Side-chain changes in a minibinder against an archaeal ArsR family regulator

The site on this target, an ArsR family transcriptional regulator from a Nitrososphaeria archaeon, poses a mixed chemical problem. Its helices expose leucines and isoleucines among many arginines, lysines and glutamates. A binder has to cover the nonpolar patches while accommodating the charged groups around them, which are costly to strip of water.

Target sequence: MNEKEEELLEEILKRLQDLEKRLDRIEKRDEARMNESKRSLTPALLRTLATVKELDGYGTPESVAHRLGIPRNIASLYLNRLSKMGYLAKDMNPDPRIKARYLFRLKEEAIDSHLERIINEIRNTYHKSLRGPP

Starting binder, 81 residues: QSEYEYIRENFSPEEQLEIMREFFEGDPRGQELLSQFIEFLLELADTGFEIEESFEDFFELIEEEYGPEALRRLFRAFREQ

The predicted pose of the binder on its target:
Amino acid sequence: MNEKEEELLEEILKRLQDLEKRLDRIEKRDEARMNESKRSLTPALLRTLATVKELDGYGTPESVAHRLGIPRNIASLYLNRLSKMGYLAKDMNPDPRIKARYLFRLKEEAIDSHLERIINEIRNTYHKSLRGPP
Amino acid sequence: QSEYEYIRENFSPEEQLEIMREFFEGDPRGQELLSQFIEFLLELADTGFEIEESFEDFFELIEEEYGPEALRRLFRAFREQ
């Protein structure tokens, strides 16, 4: 095992330990309350959804990752999650010009006026953060 | 019964992560994928999000990155426990 593999393995074990502690805390908390909130959109999921909307309703792990400045694999996890939640349709990519296995299409019927307002608020906060206050 | 259902019913999240860590031993790309998945889970854990469903997302990511044969080998690793 080379030094790079050792560093990755150590990081994985450290993160597994941290995750195990968090899972223990969740199990000891009110599980009924946790289950009631499990379908809510997090800020990261909302930013991902807003990004697909900005891309004219079609996103790939590559295009979303580029827009958000995050790793492709992380973008893929968020896109798959949004698809399972019903906000995106995941289809095999029919366009050979697009180098992606899957294309994620925004389901406009899933975006009500309340959600659209939240998305716009997140976008406004993101833009302010990038530019900073004068 | 799907492979996802079998794994969910027979292994805790912690057990699934440990089996995957062993599966990716000697594979730096797979170790990086697993590290990124754990980071994703940590970001979701504070929201009360049910993480068992996220493992299906990760299995799909493995299929995308390594192809279906690698996913079949991973499912076999779970069944051989």

All structures and all effects of mutation described here are computed, not measured. Each step mutates the best design so far and is compared with it.

Step 1 introduces Q36R in binder helix 3, which is predicted to weaken the hold on the target. Q36 hydrogen-bonds to target N73 and lies against I74, whereas the variant cannot be placed reliably. Arginine is longer and positively charged, and may be unable to reproduce the fit of the neutral amide.

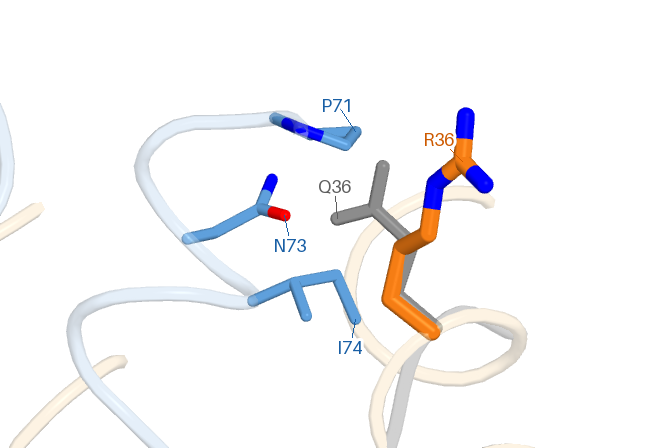
Q36R with target P71, N73 and I74, showing the old side chain in gray, the new one in orange and target residues in blue. In every panel, a dashed line is a polar contact in that particular model; only those that persist from model to model count as bonds in the text.

Step 2 tests the neighbouring F37Y, and predicted affinity sinks far below that of the starting design. F37 rests on target L77; with tyrosine, the binding geometry becomes uncertain. The only addition is a hydroxyl, which suggests that this nonpolar contact offers no room or hydrogen-bonding partner for it.

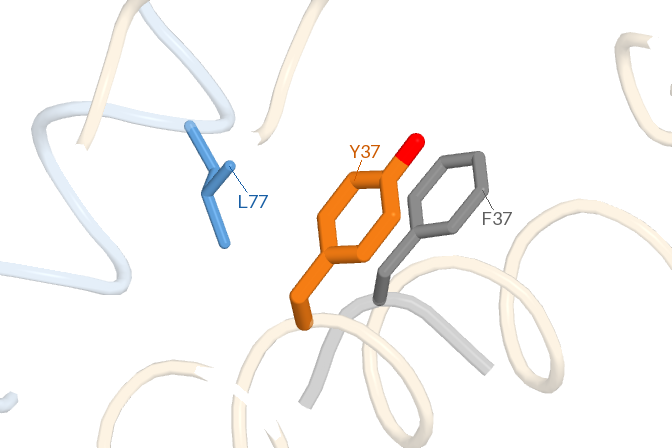
F37Y with target L77.

In step 3, the E64D variant, altered in helix 4, is modelled to engage the target about as strongly as the starting design. The shorter acid gives up a salt bridge to target R72, keeps its contacts with K90 and Y102, and adds a backbone hydrogen bond to R101. These exchanges apparently balance, and E64 is retained.

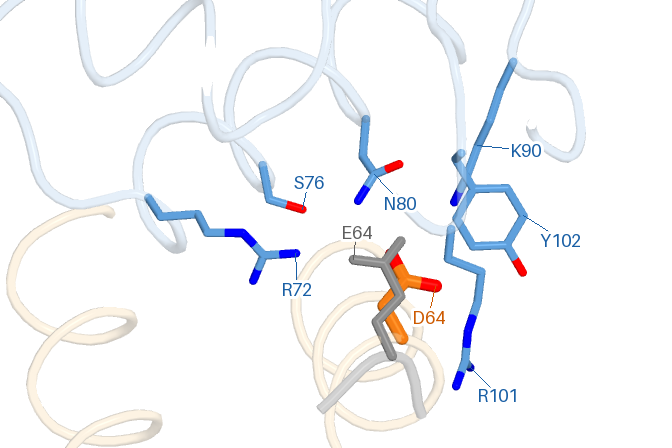
E64D with target R72, K90, R101 and Y102.

Step 4 places S35L in helix 3, and the binder is predicted to outbind the starting design by a wide margin. Serine hydrogen-bonds to target R15, while leucine lies against E11, I12 and R15. Binder L42 also gains contact with R15. Covering I12 and the carbon stems of the charged residues probably outweighs both the lost hydrogen bonds and a new approach between like charges, binder E39 and target E11. S35L is carried forward.

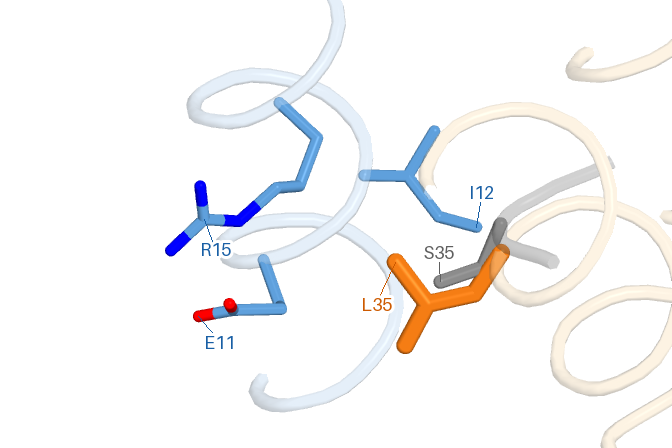
S35L with target E11, I12 and R15.

Step 5 combines R21L, G26K and L44I, and the variant is expected to bind far more weakly than the best design so far. Beforehand, R21 in helix 2 lies across target I12 and L13, the backbone of loop residue G26 hydrogen-bonds to target E5, and L44 in helix 3 only grazes target T42, L45 and R81. Afterwards, no dependable arrangement emerges. A shorter reach at 21, a stiffer loop or β-branching within a helix could each contribute, but their effects cannot be separated.

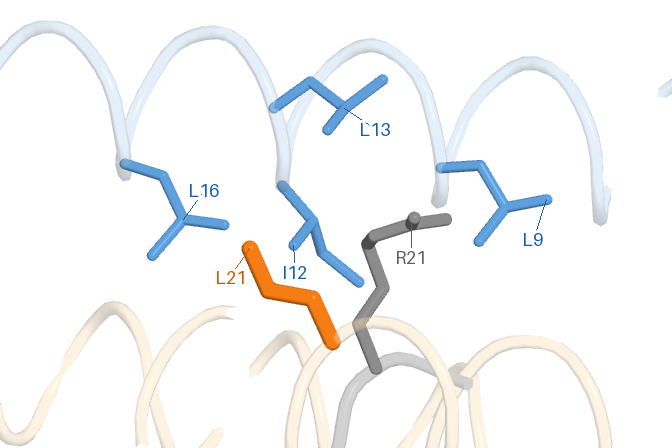
R21L with target L9, I12, L13 and L16, the variant laid onto the earlier design's pose.

Step 6, E43L in helix 3, is a large predicted loss for binding. The glutamate lies against target Y78 and hydrogen-bonds to it, while leucine makes only marginal contact. The tyrosine appears to need a partner with both reach and a hydrogen-bond acceptor, neither of which leucine supplies.

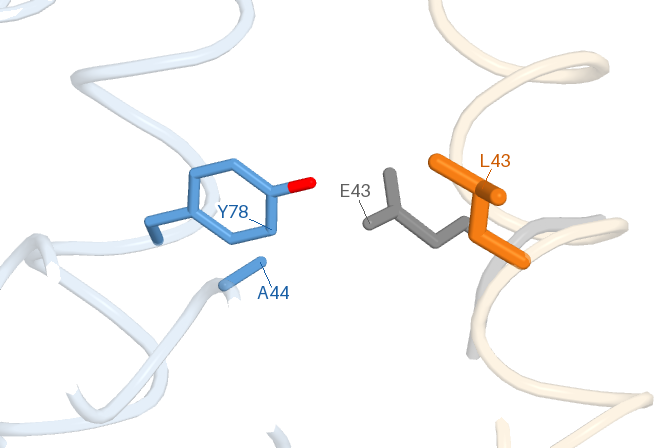
E43L with target A44 and Y78.

Step 7 introduces L41I, also in helix 3, which leaves the predicted hold on the target essentially unchanged. Both isomers rest on target L19, so this contact seems to tolerate either shape. A new salt bridge between binder D46 and target R29 brings no evident net benefit, and L41 stays.

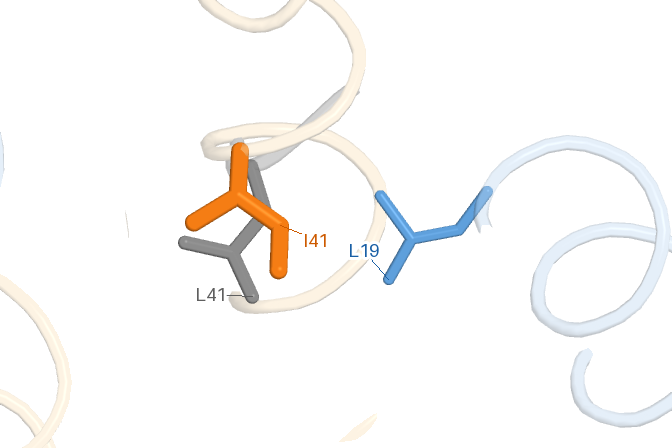
L41I with target L19.

Step 8 tests E50D in the loop between helices 3 and 4, and computed affinity falls far below that of the best design so far. E50 only brushes target R81, whereas aspartate sits against target K38. Elsewhere, binder E53 loses its salt bridge to R81 and binder E60 leaves target Y102, although binder E65 gains a bridge to R72. The loop may influence how helix 4 is seated, but the local contacts do not explain so large a drop.

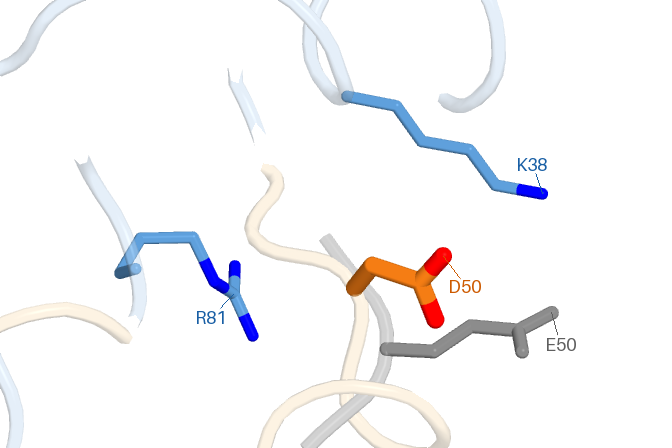
E50D with target K38 and R81.

In step 9, the L17A variant is modelled to engage the target far less strongly than the best design so far. L17, in helix 2, meets target L16, and the variant has no well-defined placement. A methyl group is probably too small to fill the space between these helices.

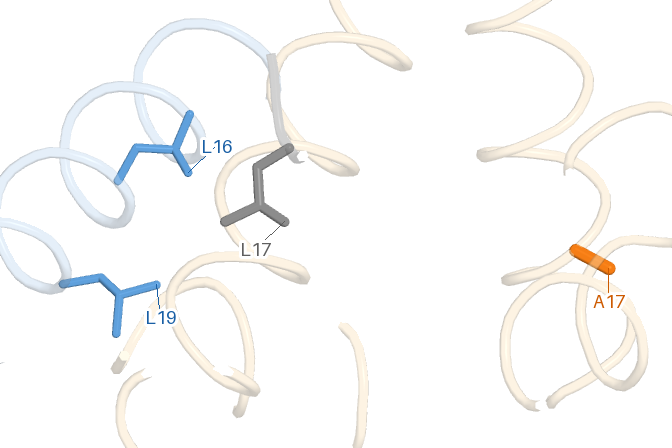
L17A with target L16 and L19, the variant laid onto the earlier design's pose.

Step 10 puts L33Y, L44Y and T47N together in helix 3, and the binder is predicted to underperform the best design so far by a wide margin. L33 lies against target N73, while L44 and T47 make only glancing contacts around target T42. The variant's position on the target is uncertain. Two added aromatic rings might crowd the interface, but no single mutation can be blamed.

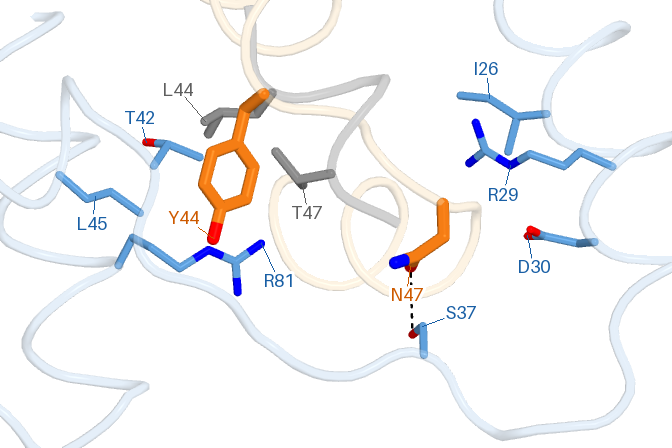
L44Y and T47N with target S37, T42, L45 and R81.

Step 11 returns to the loop with E50W, a variant expected to bind less well than the best design so far. In place of the glutamate's faint contact with target R81, tryptophan lies against K38 and S40 and hydrogen-bonds to the K38 backbone. Binder F49 loses contact with R81 and binder D57 with N80, while helix 4 forms new salt bridges. Both replacements at 50 thus meet K38 and rearrange the contacts of helix 4, which may cost more than the added contacts return.

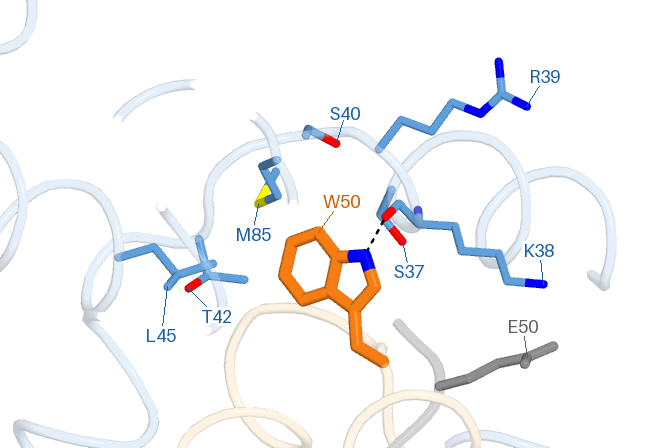
E50W with target K38, S40 and R81.

Step 12, E60M in helix 4, is a large loss for binding in the prediction. E60 forms a salt bridge with target K90 and rests against Y102; methionine merely skims N80 and K90. The bridge from binder E64 to target R72 also disappears, and new bridges to R81 and K84 do not compensate. A carboxylate at 60 probably helps anchor the helix to this basic surface.

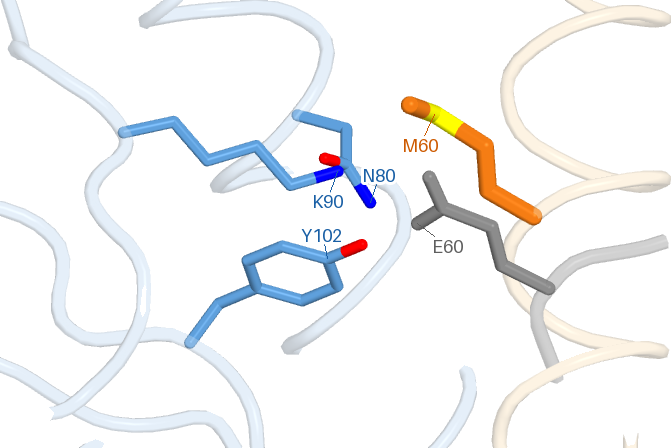
E60M with target N80, K90 and Y102.

Step 13 introduces D57N, one helical turn earlier, which is predicted to weaken the hold on the target. Asparagine preserves the contact with target N80 but loses the salt bridge to K84, and binder E60 parts from target Y102. Because the two side chains are nearly the same size, the missing charge is the likely cause.

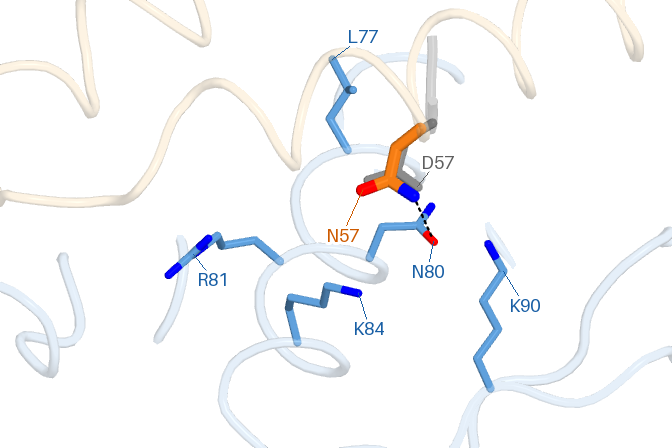
D57N with target N80 and K84.

Step 14 tests L61F in helix 4, and predicted affinity rises above that of the best design so far. Leucine contacts target N73 and L77, whereas phenylalanine spreads over R72, N73 and S76. In helix 3, binder L33 gains a backbone hydrogen bond to N73 and binder Q36 reaches target P71. The broad ring plausibly covers this surface better, enough to offset the loss of the bridge from binder E64 to R72. L61F is carried forward alongside S35L.

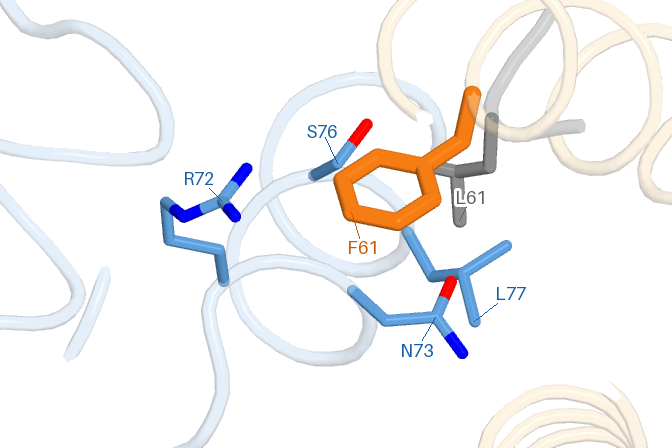
L61F with target R72, N73, S76 and L77.

In step 15, the D46E variant is modelled to engage the target about as strongly as the best design so far. Either acid at this helix 3 position lies against target R22 and forms a salt bridge with it. The flexible arginine presumably accommodates both lengths, and D46 is kept.

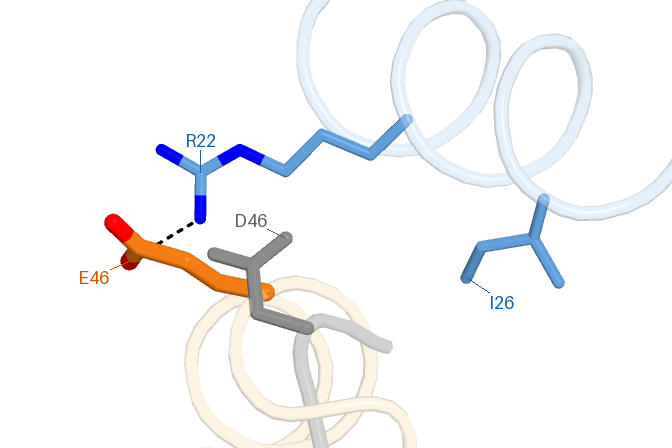
D46E with target R22 and I26.

Step 16 combines Q31M, T47N and E65D, and the binder is predicted to outbind the best design so far. In helix 3, M31 loses the glutamine's hydrogen bond to target E5 but keeps its contacts with E5, L8, L9 and I12. N47 still meets target T42, and D65 in helix 4 preserves the salt bridge to target R72. Binder R21 and P28 gain contacts with target L9 and E5, respectively. Methionine is a reasonable match for the largely aliphatic patch, but the improvement can be credited only to the set. All three mutations are carried forward.

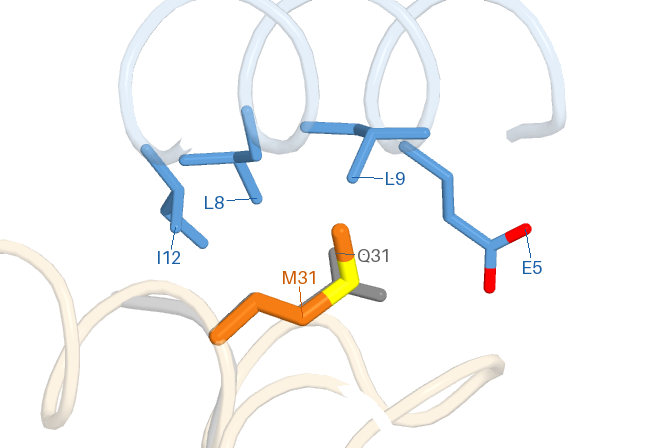
Q31M with target E5, L8, L9 and I12.

Step 17 makes F40A in helix 3, a variant expected to bind far more weakly than the best design so far. F40 covers target L77 and Y78, while alanine contacts I74 instead. The whole binder shifts, and in helix 2, L17 leaves target L16 and R21 leaves target L9. The ring therefore seems to help set the position of the binder well beyond its own contacts.

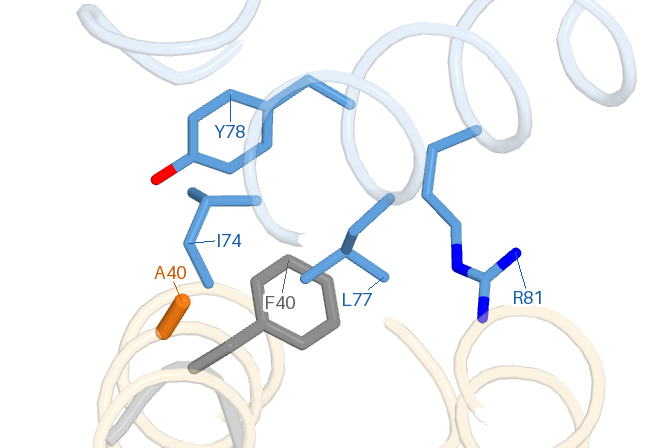
F40A with target I74, L77, Y78 and R81.

The best design overall is that of step 16, carrying Q31M, S35L, T47N, L61F and E65D. Its modelled interface is well defined, and it is predicted to bind far better than the starting design.

Final sequence: QSEYEYIRENFSPEEQLEIMREFFEGDPRGMELLLQFIEFLLELADNGFEIEESFEDFFEFIEEDYGPEALRRLFRAFREQ

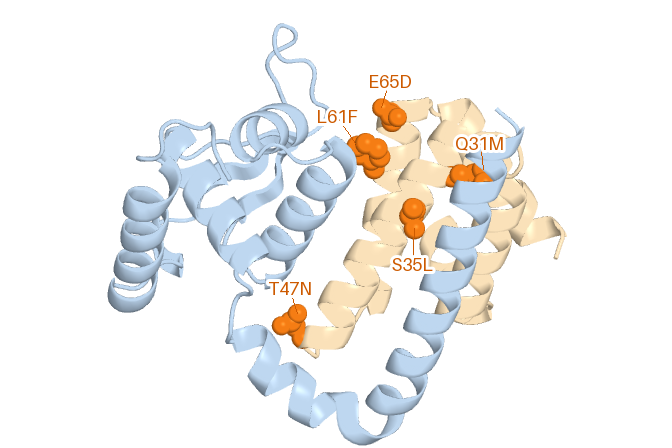
The whole final complex, with the target in pale blue, the binder in pale orange and side chains that differ from the start as orange spheres.

The predictions favor a binder that covers two nonpolar regions of this target. Along the target helix bearing I12, L16 and L19, they favor leucine at binder positions 17 and 35 and accept leucine or isoleucine at 41; methionine at 31 is supported only as part of a combination. Around target R72 to Y78, they favor phenylalanine at binder positions 37, 40 and 61, with Q36 and E43 hydrogen-bonding to target N73 and Y78. The basic rim is best met by acids, particularly binder D57 opposite target K84 and binder E60 opposite target K90, while either aspartate or glutamate serves at 46 and 64. Glutamate is preferred to both replacements tried at loop position 50. The changes to avoid, on these predictions, are shrinking 17 or 40 to alanine, adding a hydroxyl at 37, placing arginine at 36, and removing the carboxylate at 43, 57 or 60.